# A nanobody against the strand edge and helix of an acylphosphatase

An exposed β-strand edge poses a mixed chemical problem: its backbone offers hydrogen bonds in a fixed geometry, while the side chains around it may be greasy or charged. On this acylphosphatase from Rhodocyclales, such an edge lies beside a helix, with leucine and valine set among glutamates and an arginine. All structures and binding outcomes described here came from computation, and none from experiment.

Target sequence: MPDHSKPATSLVLRVRGKVQGVGYRAAAQAEALRLGLQGWVRNRADGSVEALVAGSEEAVERFVEWSRSGPPAAKVAEVACSPAAEEAPAGPFGVRPTY

Starting nanobody: QVQLVESGGGLVQAGGSLRLSCAASGRTSGLHVMGWYRQAPGKQRELVAAIFGRAITFYGDFVKGRFTISRGNAKNTVYLQMNSLSVEDTAVYYCAAAEDMIIAADGNVTFDEGYWGQGTQVTVSS

Predicted complex (target, then binder):
């Protein structure tokens, strides 16, 4: 039995392209909430969007697929996937300040 | 260092199936993504399938629906079930593994500083 006190999977996404100033973070929060994911999303100073997502393997996979497109105004060039170095915070999926 | 050994290639008639296997040995604990690429003569190497962890999967557009990638319980073995094969699937298939992956706008996946096997030939005859 997996440990129910932790999400089944987690990862960090780094989304690059024309992805800031296009509503990406709000859309990502809405999608993560729809999928039941924990985590957060933020802009990075280099122009990318960074997200930590945690939840079921299926929900995380669906979020990664969504992130390739994002909202209509986004032009995503790439999505980098890395292991999460931290646990997702408790509570609903949030938007964090630019880092 | 990591070594990747492929098996399961061979000659198959169109419409047939093959199952490829790849075993990783050495320092395998950091291999979060494994997958398969293929290269036909005169073509660039292209993604067939990738799996991050045990369940997060990505497929090249041309193989979606026909092939299934999976990972063994110990996470150091990856499999590719190939069904409904056609002549266009003839290529050398390479196992690859890495810590991280990058998904480009065209859906191509690259393995950041990845390891590669020697490849196994798949030949589909009409």
């Amino acid at each position: 039995m997996p440990d129910h006190s932790k999400p089944a999977t987690s990862l960090v996404l780094r989304v690059r392209g024309k992805v800031q100033g296009v509503g990406y973070r709000a859309a990502a929060q809405a999608e993560a909430l729809r999928l039941g994911l924990q985590g957060w999303v933020r802009n990075r100073a280099d122009g990318s969007v960074e997200a930590l997502v945690a939840g079921s393997e299926e929900a995380v996979e669906r979020f990664v697929e969504w992130s390739r497109s994002g909202p209509p105004a986004a032009k995503v060039a790439e999505v980098a996937c890395s292991p999460a170095a931290e646990e997702a915070p408790a509570g609903p999926f949030g938007v964090r300040p630019t880092y | 260092q990591v070594q990747l050994v492929e098996s399961g290639g061979g000659l198959v008639q169109a419409g047939g199936s093959l199952r490829l296997s790849c075993a990783a040995s050495g320092r395998t604990s950091g291999l979060h993504v494994m997958g398969w690429y293929r290269q036909a003569p005169g073509k660039q190497r292209e993604l067939v399938a990738a799996i991050f962890g045990r369940a997060i999967t990505f497929y090249g557009d041309f193989v979606k629906g026909r092939f299934t990638i999976s990972r063994g319980n110990a996470k150091n073995t990856v499999y590719l079930q190939m069904n409904s094969l056609s002549v266009e699937d003839t290529a050398v298939y390479y196992c690859a593994a890495a810590e991280d992956m990058i998904i480009a706008a065209d859906g191509n996946v690259t393995f950041d500083e990845g390891y590669w096997g020697q490849g196994t030939q798949v030949t589909v005859s009409s």

Numbering is sequential along each chain and follows no antibody scheme. In the starting model, the nanobody's CDR3 paired with the target strand, CDR2 lay against the helix and neighbouring strands, and H32 of CDR1 touched target P83. Every replacement was made in the nanobody, and each trial was compared with the template, meaning the best design up to that point.

## The helix face and its borders

Trial 1 made I103→L, where the isoleucine lay against target R68 and shared a backbone hydrogen bond with target V79. The variant ranked level with the template. Leucine kept both contacts and also reached target C81, suggesting that either aliphatic shape fitted.

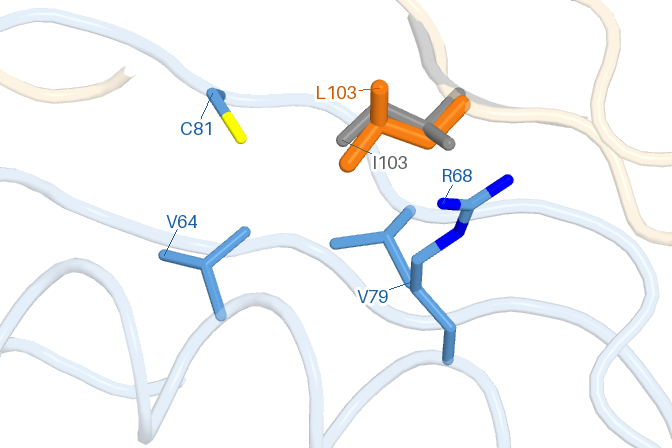
I103→L near target V64, R68, V79 and C81, with the old side chain gray, the new one orange and the target's residues blue. In every panel, a dashed line is a polar contact in that particular model; a bond that most other predictions lack is treated as absent in the text.

In trial 2, I56→K replaced a CDR2 side chain resting on V60 and E61 of the target helix. It underperformed in silico. No reliable pose emerged, but placing a charge against the valine may have cost more than the nearby glutamates could repay.

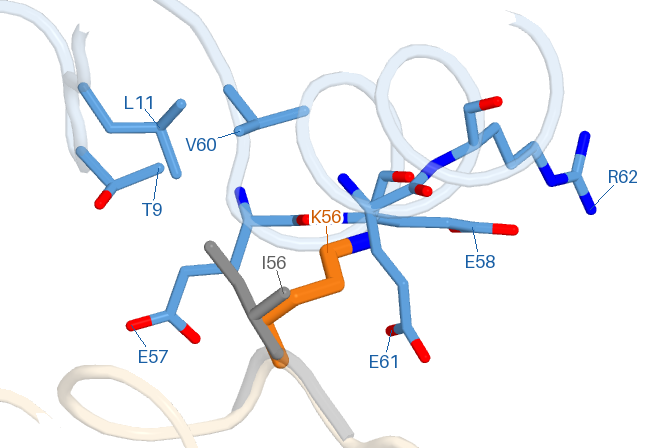
I56→K laid onto the earlier pose, near target L11, E57, V60 and E61.

Trial 3 tried I56→L at the same contact with target V60 and E61. Predicted affinity was essentially unchanged. Leucine also touched target L11, while binder T57 lost its hydrogen bonds to target E61, so gain and loss may have cancelled.

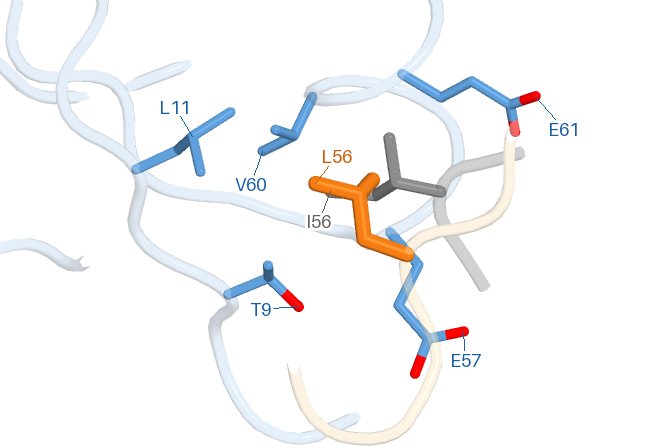
I56→L with target L11, V60 and E61.

Trial 4 introduced A55→H, where the alanine touched target E57. The design ranked neither higher nor lower. Histidine kept that contact and added a hydrogen bond to the glutamate, perhaps worth little more than the bonds to water it displaced.

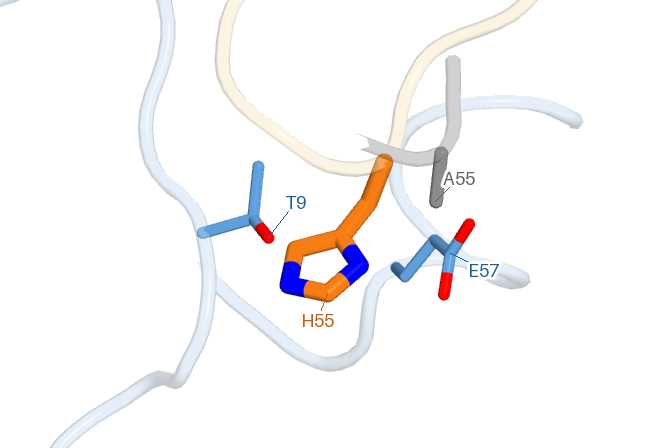
A55→H with target T9 and E57.

Trial 5 combined F52→S and G107→D. The phenylalanine had covered target L11, C81, S82 and P83, whereas the glycine only grazed target R68. The pair was expected to reduce affinity. It gave no dependable pose; losing the broad aromatic contact was a plausible cause, although neither replacement was tested alone.

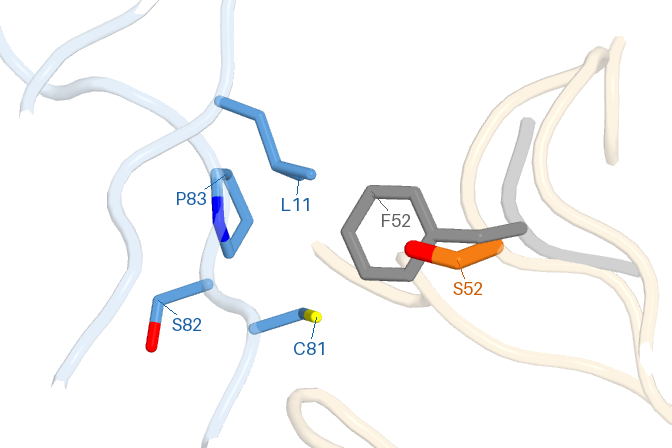
F52→S with target L11, C81, S82 and P83.

## Along the strand edge

Trial 6 paired I102→Y with G107→E. The isoleucine lay across target E78 and A80, and the glycine sat at the fringe of target R68. This variant ranked lower. Without a trustworthy pose, the effect of the larger ring could not be separated from that of adding charge and losing glycine's flexibility.

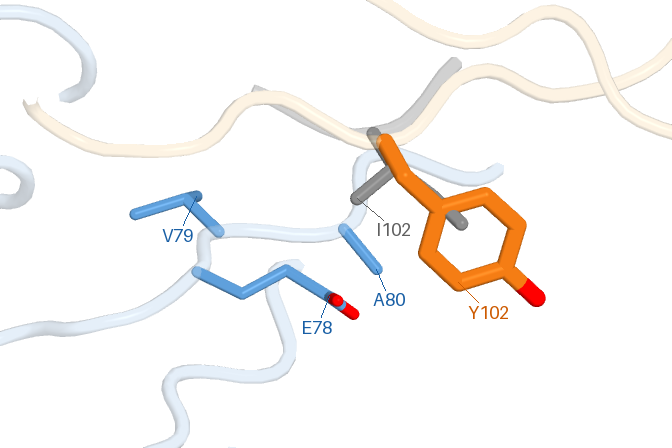
I102→Y with target E78, V79 and A80.

In trial 7, T57→V accompanied I103→L. The threonine had hydrogen-bonded to target E61 through backbone and side chain, and the isoleucine met target R68 and V79. The computed ranking held steady. Leucine retained the strand bond, while valine only brushed the glutamate, suggesting that the threonine's bonds were dispensable in this combination.

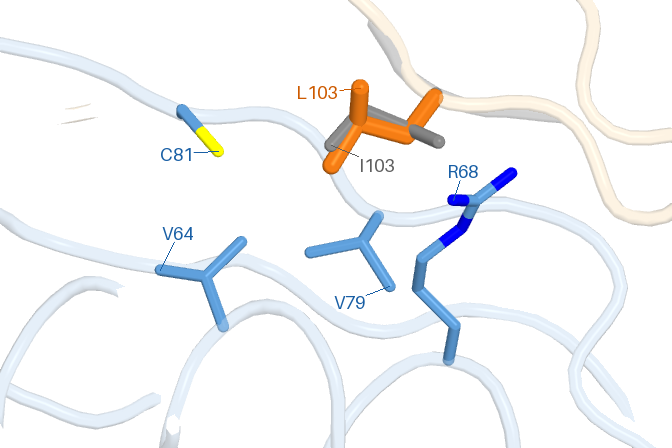
I103→L with target V64, R68, V79 and C81.

Trial 8 made D100→L, at a contact with target S82, together with I102→Y, over target E78 and A80. The variant matched the template in silico. Both new side chains kept their predecessors' partners. Tyrosine could therefore be accommodated, which cast suspicion on G107→E in trial 6, although the leucine might have masked a cost here.

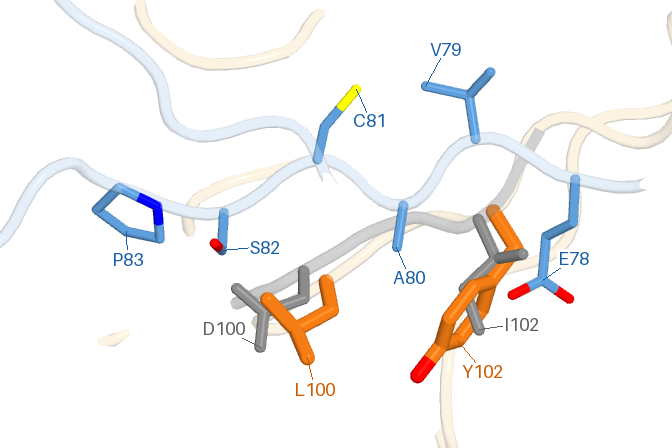
I102→Y and D100→L along the target stretch from E78 to P83.

Trial 9 placed I103→P at the residue that touched target R68 and paired with the backbone of target V79. It was predicted to destabilize the complex severely. No convincing pose was obtained. Proline lacks an amide hydrogen and restricts the backbone, so it probably disrupted the strand pairing that leucine had preserved.

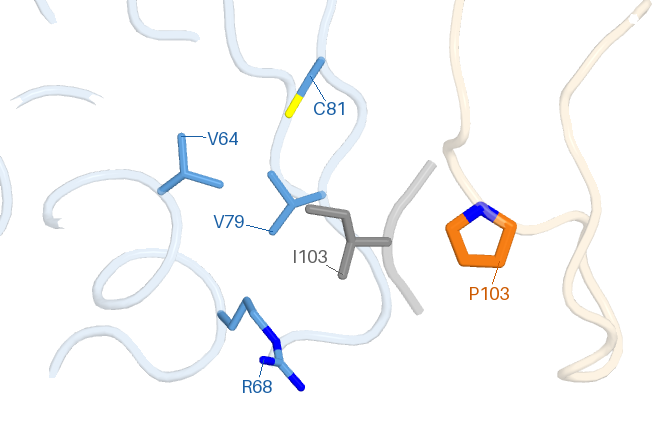
I103→P laid onto the earlier pose, near target V64, R68, V79 and C81.

In trial 10, M101→I changed a residue that both leaned on target C81 and hydrogen-bonded to it, backbone to backbone. The design underperformed in silico, and its pose was uncertain. Since isoleucine is also hydrophobic, the likely difficulty was its shorter reach or its branching close to the backbone.

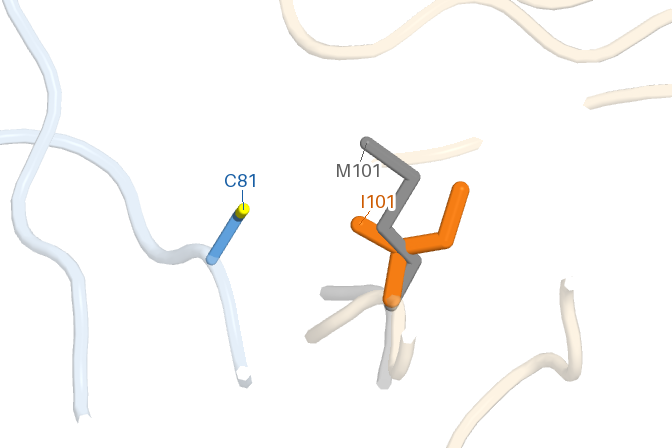
M101→I with target C81.

Trial 11 tested M101→D at that same contact with target C81. It ranked far lower and could not be placed reliably. Aspartate presumably gave up the nonpolar packing while bringing a charge, and a poor strand former, into the paired segment.

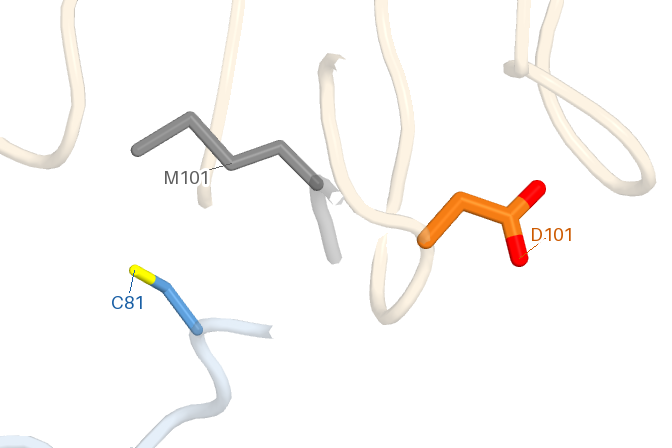
M101→D laid onto the earlier pose, beside target C81.

Trial 12 joined A55→L, at the contact with target E57, to I102→P, at the contact with target E78 and A80. Together they were predicted to destabilize the complex. No clear pose resulted. Proline may have distorted the pairing strand, but a contribution from leucine could not be excluded.

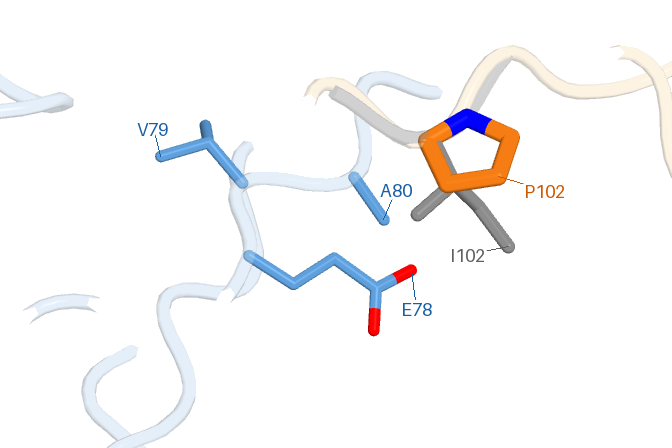
I102→P with target E78, V79 and A80.

Trial 13 made D100→S, where the aspartate rested against target S82. The variant outperformed the starting design in silico by a wide margin and became the template. Serine kept the contact, binder E99 gained one with target P83, and binder T57 lost its backbone bond to target E61. A small polar side chain may have suited this end of the strand. Removing the charge was perhaps only part of the reason, since leucine had brought no gain alongside I102→Y.

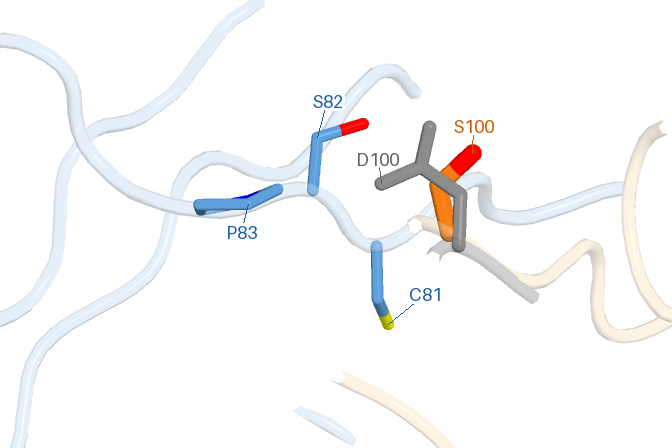
D100→S with target C81, S82 and P83.

Trial 14 applied I103→P to the new template, again at the contact with target R68 and V79. A large reduction in affinity was expected. The nanobody adopted a different pose, with the proline against target P83 and A85, consistent with a loss of the original strand pairing.

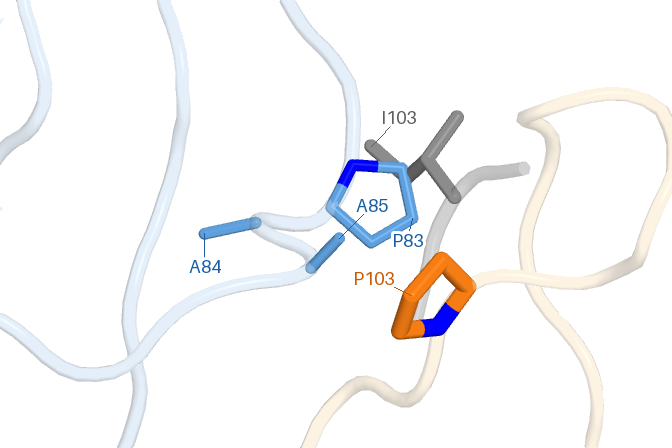
I103→P with the old binder laid onto the new pose, near target P83, A84 and A85.

In trial 15, A105→R altered a residue that touched target A77 and shared a backbone hydrogen bond with it. The ranking scarcely moved. Arginine kept that bond and exchanged the packing for a hydrogen bond to the backbone of target V76, apparently an even trade.

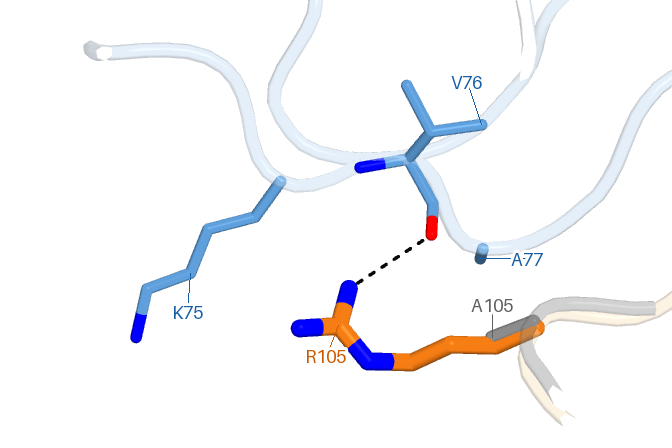
A105→R with target K75, V76 and A77.

Trial 16 put A105→W at the same contact with target A77. It performed on a par with the template in silico. Both the backbone bond and the packing persisted. With three such different residues ranking alike, this position seemed to act mainly through its backbone.

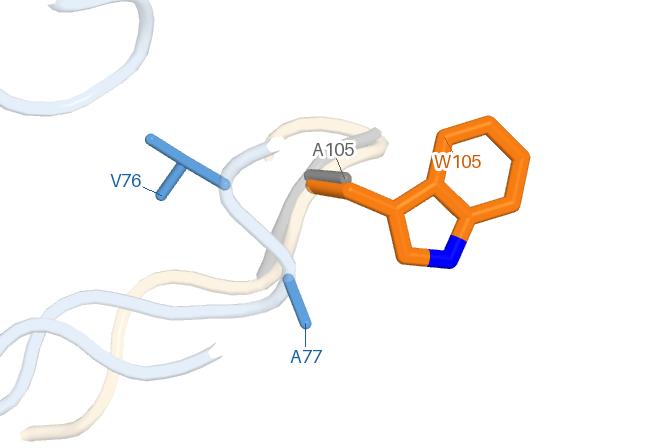
A105→W with target V76 and A77.

## The rim and beyond

Trial 17 made F58→V, where the template's phenylalanine only skimmed target V64. The replacement was expected to enhance affinity and was carried forward. Valine itself made no lasting target contact, but binder I56 now reached target V64, and binder T57 regained its backbone bond to target E61. Removing the ring may have let CDR2 settle against the helix.

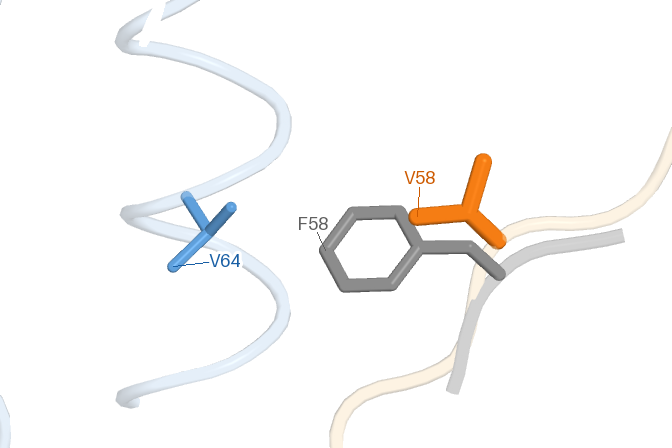
F58→V with target V64.

Trial 18 combined D112→L and G114→A, at two CDR3 positions with no persistent contact to the target. The variant ranked higher and became the template. Neither new residue engaged the target, so the contacts did not explain the result. A steadier loop or less negative charge near an acidic site was possible, and neither replacement could be credited alone.

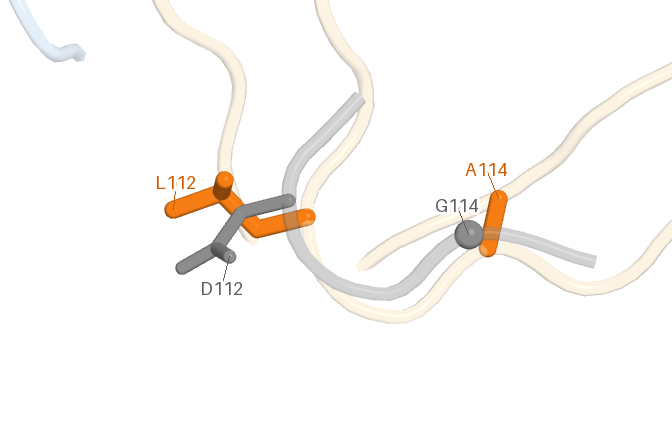
D112→L and G114→A, with no target residue close enough to be drawn.

## The whole interface

The best design of the series carried F58→V, D100→S, D112→L and G114→A, and it ranked far higher than the start.

Final nanobody: QVQLVESGGGLVQAGGSLRLSCAASGRTSGLHVMGWYRQAPGKQRELVAAIFGRAITVYGDFVKGRFTISRGNAKNTVYLQMNSLSVEDTAVYYCAAAESMIIAADGNVTFLEAYWGQGTQVTVSS

Its interface was predicted with confidence. In this model, binder S100 hydrogen-bonded to target S82, and binder R54 formed a salt bridge with target E57.

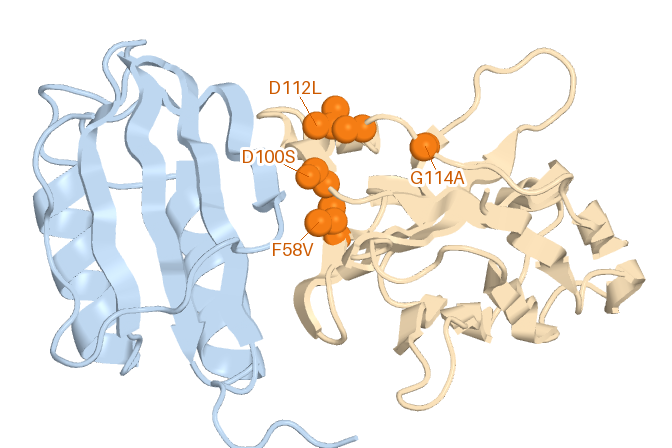
The final complex, with the target pale blue, the binder pale orange and the side chains that differ from the start as orange spheres.

The predictions favored a binder that extended the target's sheet, with the backbones of M101, I103 and A105 bonded to target C81, V79 and A77, respectively. Along that binder strand, they preferred a small polar serine at 100 and a flexible methionine at 101. Position 103 accepted isoleucine or leucine, 102 took isoleucine or, in one pairing, tyrosine, and 105 tolerated small and large side chains alike. In CDR2, the favored arrangement had an aromatic ring at 52, an aliphatic residue at 56 and valine in place of phenylalanine at 58. Extra hydrogen bonds from 55 or 105 brought no predicted benefit.

The models argued against proline in the binder's pairing strand, isoleucine or aspartate at 101, and lysine at 56. Serine at 52 and acidic residues at 107 also looked unfavorable, while L112 with A114 looked helpful, though all of these were seen only in double replacements.